Mutations in a minibinder against human MGME1

The target was human MGME1 (UniProt Q9BQP7), an exonuclease involved in maintaining mitochondrial DNA. The site lay mostly on helices, with some strand and loop residues, and mixed aromatic and aliphatic side chains with polar and positively charged ones.

Target sequence: VPQNWFPIFNPERSDKPNASDPSVPLKIPLQRNVIPSVTRVLQQTMTKQQVFLLERWKQRMILELGEDGFKEYTSNVFLQGKRFHEALESILSPQETLKERDENLLKSGYIESVQHILKDVSGVRALESAVQHETLNYIGLLDCVAEYQGKLCVIDWKTSEKPKPFIQSTFDNPLQVVAYMGAMNHDTNYSFQVQCGLIVVAYKDGSPAHPHFMDAELCSQYWTKWLLRLEEYTEKKKNQ

Starting binder, 104 residues: SPELAEELVQSIEWLAKEVEELLRMGDLWYAAWMARMAVDFAEDLGDPELVRLAAELIVLVARIAGRPELVEEAIRVFEELARRNPDPEIREIAEEAIRRLREL

Predicted complex (target, then binder):
């Protein structure tokens, strides 16, 4: 149980975006500051078992590919992930232009993988948008806020390769989503709040992506775990 | 090495505890994800008893979830394991897991 509880939802904020808002999704720019990002907090508070599992995966990949092969593989995975997020932002933006749409960017297995999910996504409110929790002092960059099957969600897009689909993922994807959610719900740049989350795992070979919906109750349970990780991070920094 | 084997056992035990917590939270998909990771690491160790533990976790999650798509994915995991693994004891564990999953 965290020592300093803080609610994930803001009772003074509407669950519904203002009808008079512009139709263009919010894209709050990420500001440099000294407060930690969600991903840094999670990376700095991994258990030794999480670290061991990830290092074991790395060593297996190096054994199979060689060190140079592994570097090339990880660079390609990173590049493909960036291209995937760029493509999704372009697809979901209502005001995209021709110079923002690269035909090769849209021709990926990952984009094919999410097509059935995208049909259920509407009402996009934010894309690649910064969030800051000014009270708890952390920042993030959320991928998307939109309705999924009629529920307004913080949506996080993840890529996965089939030969070793589970080892590349972080163990903490749900914590990342709820951390963004809690920050957004208390960020003065936003006038509405979100109570649900969605993690979408897209596959390189174009296989149908898996949507993982998190309702408000589940998000609240993960929020408690996020607060513990943030508390652990803060304590580690006090001792430095 | 003995130190590597011990850390794998500890990590699989940690994954089992995470699966139990995720099931209590009602996050059935993430519970299935963690159980499948346990299979991967048990296979790395090549220890049939750890593979059996991971298989029990996957079957447990599939039963509690009651979701056909999770059952089908679990079957696929064990079909690949049975197809590629040279150890006949591990292949038998995978085949038994498939039989149990098909009865759900």

All structures and binding outcomes here were computed, not measured.

At the start, binder helix 1 lay against target Phe52 and Leu53 and extended to target Tyr222 and Lys225. Binder Asp27, in the following loop, hydrogen-bonded to target His212 and Tyr222. Binder helix 2 ran from target His210 past Phe171 to Arg60. Every mutation below was made in the binder.

Round 1. Mutating leucine 53 to arginine and leucine 60 to arginine gave a design that scored far above the start, and both mutations were kept. Neither helix 3 position held a lasting target contact before or after. Elsewhere, binder Asp40 gained a salt bridge with target Arg60, and binder Ser11 met target Gln49. The charged side chains may have suited the binder's surface better and helped indirectly, but their separate effects were unknown.

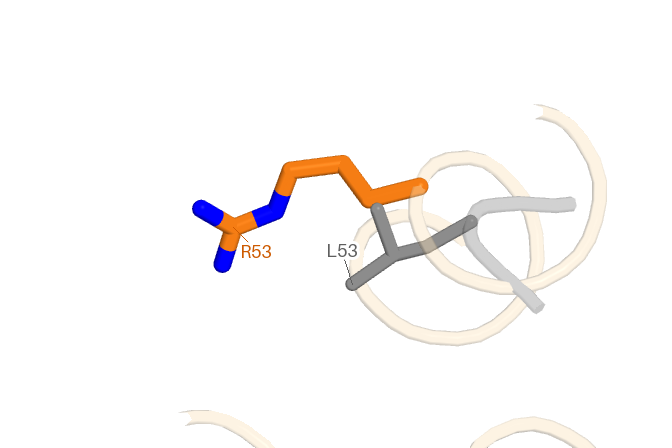
Binder leucine 53 to arginine, with the old side chain gray and the new one orange; target residues, blue in close-ups, were too distant to draw. Each close-up shows one of several predicted models, with close polar atoms joined by dashes; only those that persist from model to model count as bonds in the text.

Round 2. Valine 59 to alanine scored level with the best design so far and was not kept. Both side chains, on helix 3, stayed clear of the target. Binder Arg24 gained a hydrogen bond to target Gln221 and binder Trp33 touched target Ile167, but binder Arg36 approached the similarly charged target Lys164, possibly offsetting those gains.

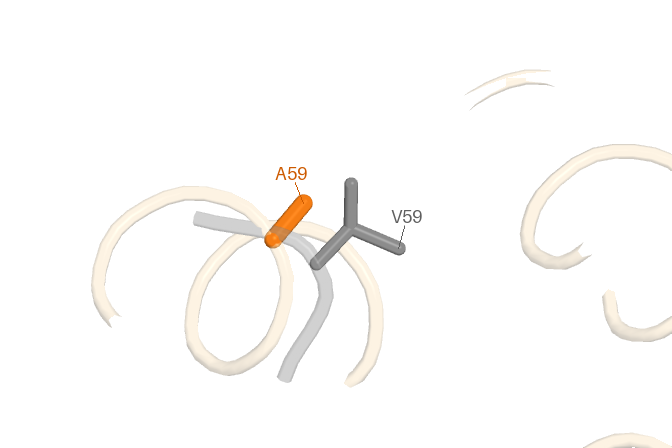
Binder valine 59 to alanine, with no target residue near enough to draw.

Round 3. With alanine 74 to leucine, the design scored about the same as the best so far, so alanine stayed. This helix 4 position remained outside the interface. Binder Asp40 gained a salt bridge with target Lys164, among other new contacts, while binder Tyr30 lost its hydrogen bond to target Asn173.

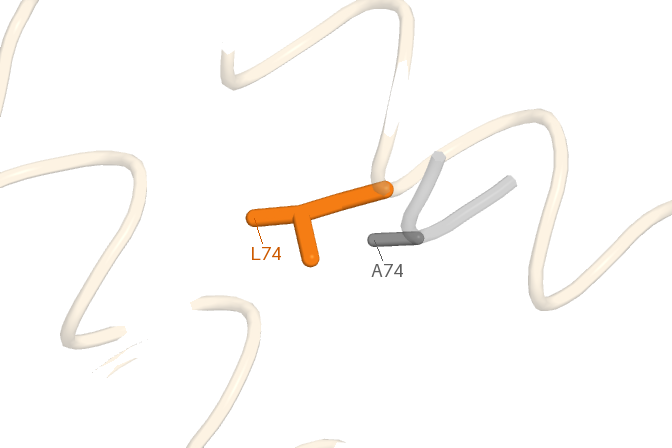
Binder alanine 74 to leucine, with no target residue in range.

Round 4. Valine 61 to leucine scored below the best design so far and was dropped. Neither residue engaged the target. Binder Glu7 gained a salt bridge with target Lys48, but the links from binder Asp40 to target Arg60 and binder Tyr30 to target Asn173 disappeared. The larger side chain may have disturbed packing around helix 3.

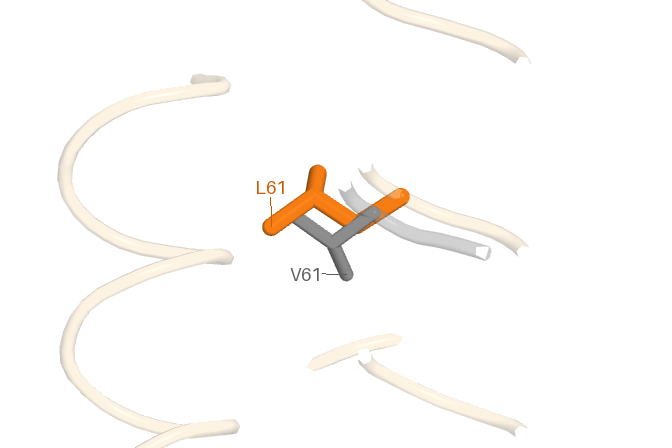
Binder valine 61 to leucine, with the target too distant to show.

Round 5. Glutamate 79 to alanine and alanine 94 to leucine together scored on a par with the best design so far, and neither was retained. These positions, in helices 4 and 5, had no persistent target contact in either form. Binder Asp40 reached target Phe166, while binder Arg36 pressed against the positive target Lys164 and binder Met25 lost its backbone hydrogen bond to target Gln221.

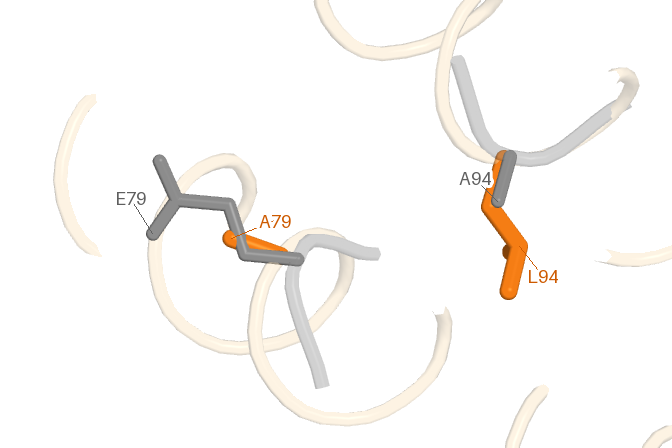
Binder glutamate 79 to alanine and alanine 94 to leucine, with no target residue nearby.

Round 6. Leucine 22 to methionine with tryptophan 29 to leucine scored slightly below the best design so far, and both were discarded. On helix 1, Met22 touched target Tyr222 as leucine had. On helix 2, Leu29 still met target His212 but lost the indole's packing and hydrogen bond with target His210. That loss might explain the dip, though the methionine could also have contributed.

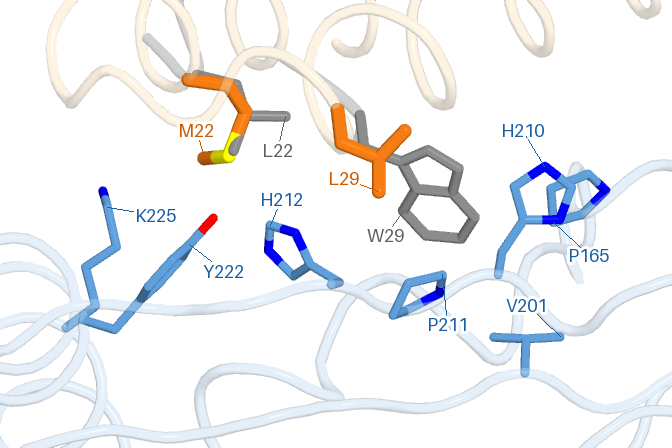
Binder tryptophan 29 to leucine and leucine 22 to methionine, with target residues including His210, His212 and Tyr222.

Round 7. Methionine 37 to leucine and isoleucine 58 to leucine scored above the best design so far and were carried forward together. Met37, on helix 2, had touched target Ile167 and Phe171, whereas Leu37 touched only Phe171. Position 58, on helix 3, stayed off the interface, and binder Phe41 gained contact with target Arg60. The less flexible leucine may have sat better against the Phe171 ring, but this round could not separate the two mutations.

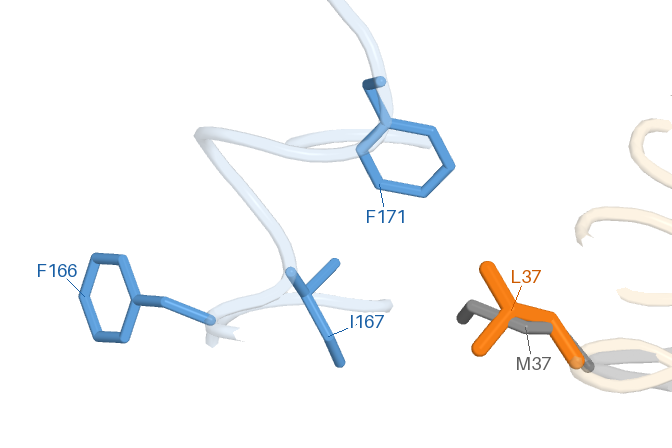
Binder methionine 37 to leucine, beside target Phe166, Ile167 and Phe171.

Round 8. Valine 51 to isoleucine plus alanine 54 to valine scored roughly even with the best design so far and went no further. Neither helix 3 position reached the target before or after. Binder Leu4 lost contact with target Phe52, and binder Trp14 with target Phe171, at no evident cost.

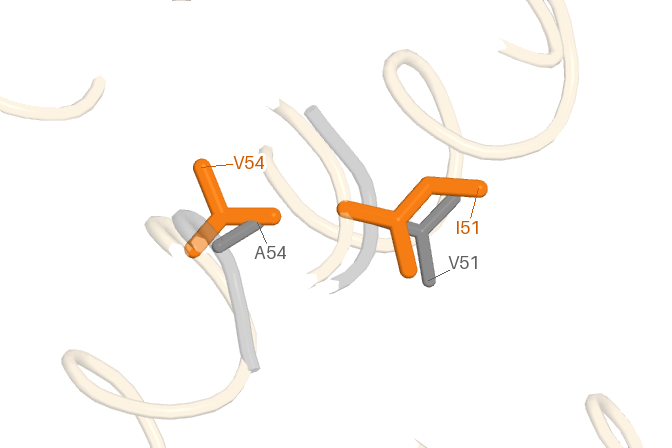
Binder valine 51 to isoleucine and alanine 54 to valine, with no target residue close enough to appear.

Round 9. A variant combining leucine 37 to methionine, valine 39 to alanine and leucine 58 to isoleucine scored slightly below the best design so far and was set aside. Residue 37 moved from target Phe171 to Pro165 and Phe166, while positions 39 (helix 2) and 58 stayed off the target. Undoing round 7 plausibly accounted for the decline, although the alanine's part was unresolved.

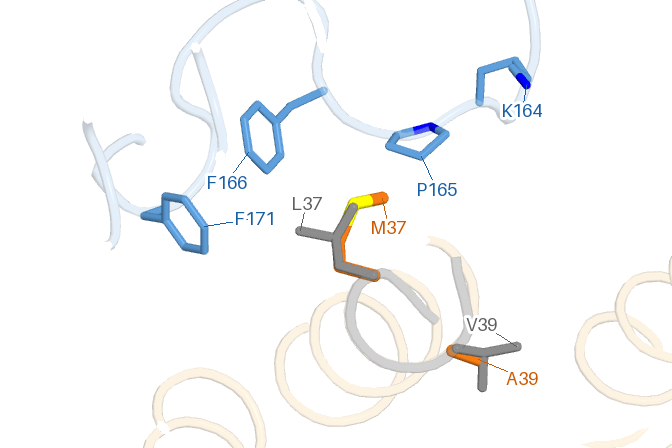
Binder leucine 37 to methionine and valine 39 to alanine, with target Lys164, Pro165, Phe166 and Phe171.

Round 10. Alanine 32 to leucine, leucine 37 to methionine and leucine 58 to isoleucine scored below the best design so far, and none was kept. Met37 spread over target Ile167, Thr170 and Phe171, where leucine had met only Phe171. Positions 32 (helix 2) and 58 made no lasting target contact. Binder Trp29 lost its packing against target Val201 and His212, perhaps because helix 2 sat differently.

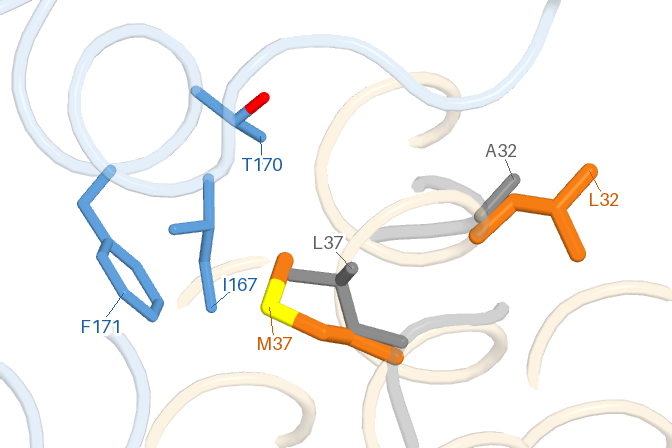
Binder leucine 37 to methionine and alanine 32 to leucine, with target Ile167, Thr170 and Phe171.

Round 11. Alanine 16 to leucine scored slightly above the best design so far and was adopted. This helix 1 position had no regular target contact with either side chain, and no contacts changed elsewhere. The interface therefore did not explain the gain; fuller packing within the binder was one possibility.

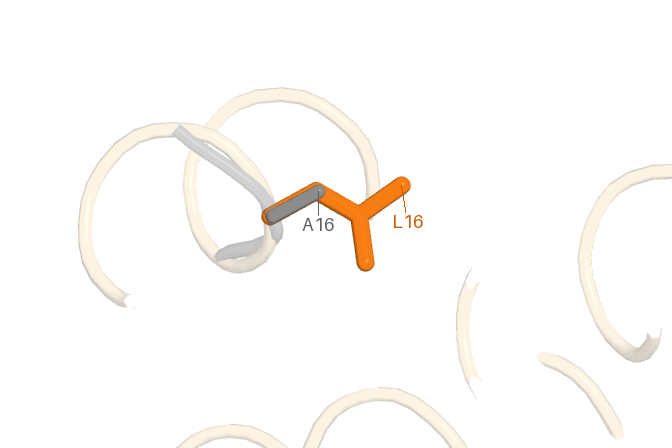
Binder alanine 16 to leucine, with no target residue within drawing distance.

Round 12. Tryptophan 29 to histidine scored about level with the best design so far, and tryptophan remained. The smaller ring kept contact with target His212 but lost target Val201 and His210, including the hydrogen bond. Binder Glu73 formed its own hydrogen bond to target His210, which may have compensated.

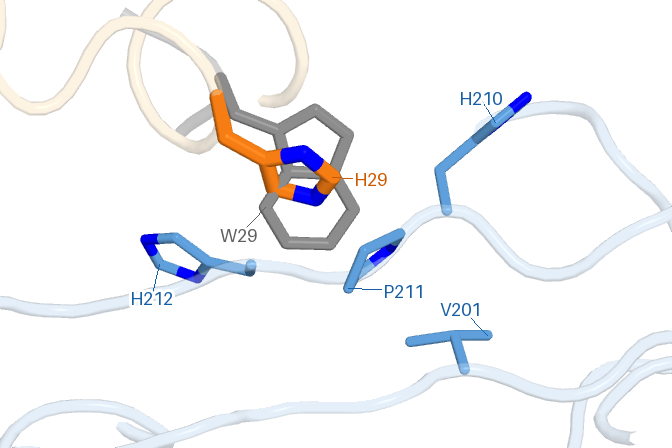
Binder tryptophan 29 to histidine, beside target Val201, His210, Pro211 and His212.

Round 13. With leucine 16 to alanine and leucine 37 to methionine, the design scored below the best so far, so both leucines stayed. Position 16 still lay off the interface, and Met37 added target Ile167 to the Phe171 contact. Binder Leu22 parted from target Tyr222, and binder Trp29 from target Val201. Because Leu58 remained and the drop exceeded the slight gain of round 11, Leu37 itself probably mattered.

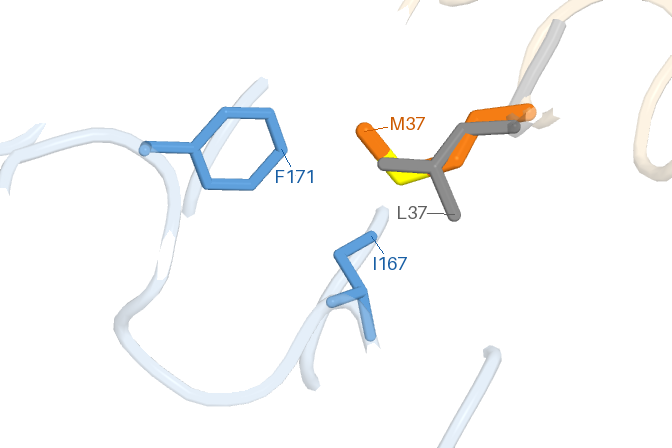
Binder leucine 37 to methionine, next to target Ile167 and Phe171.

Round 14. Isoleucine 12 to valine, leucine 37 to methionine and leucine 58 to isoleucine scored below the best design so far and were not adopted. Positions 12 (helix 1) and 58 stayed clear of the target. Met37 reached target Pro165 and Ile167 as well as Phe171, while binder Phe41 and Asp44 stopped packing against target Arg60. Those losses may have contributed, but no single mutation could be blamed.

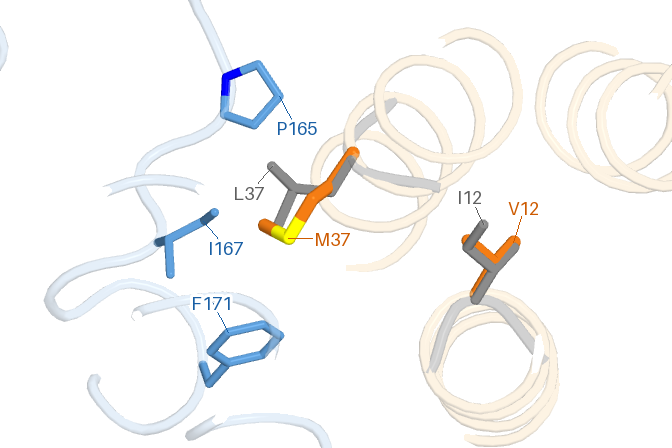
Binder leucine 37 to methionine and isoleucine 12 to valine, with target Pro165, Ile167 and Phe171.

The best design overall came from round 11 and carried Leu16, Leu37, Arg53, Leu58 and Arg60. It scored far above the start, and its interface was predicted with confidence.

Final binder: SPELAEELVQSIEWLLKEVEELLRMGDLWYAAWMARLAVDFAEDLGDPELVRRAAELLVRVARIAGRPELVEEAIRVFEELARRNPDPEIREIAEEAIRRLREL

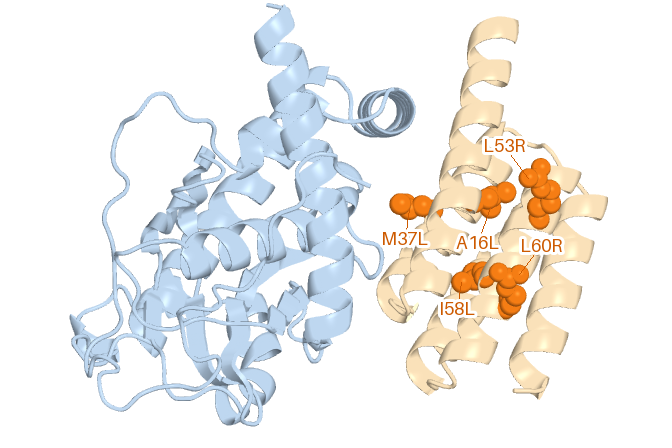
The final complex, with the target pale blue, the binder pale orange and side chains that differ from the start as orange spheres.

For this target, the predictions favored two helices offering hydrophobic side chains: binder Leu8, Trp14, Leu15 and Phe41 over the patch formed by target Phe52 and Leu53, binder Met34 and Leu37 on target Phe171, and binder Leu22 and Met25 on target Tyr222. Acidic residues complemented these, with binder Glu21 pairing with target Lys225, binder Asp40 and Asp44 with target Arg60, and binder Asp27 hydrogen-bonding to target His212 and Tyr222. Binder Trp29 and Tyr30 covered target His212, and histidine served about equally at position 29.

Designs with leucine at binder position 37 were favored over those with methionine, even when methionine touched more of the target. The predictions disfavored leucine at binder position 61 and the combination of Met22 with Leu29. The largest predicted gain came from replacing binder leucines 53 and 60 together with arginine, so positions outside the interface also deserved attention.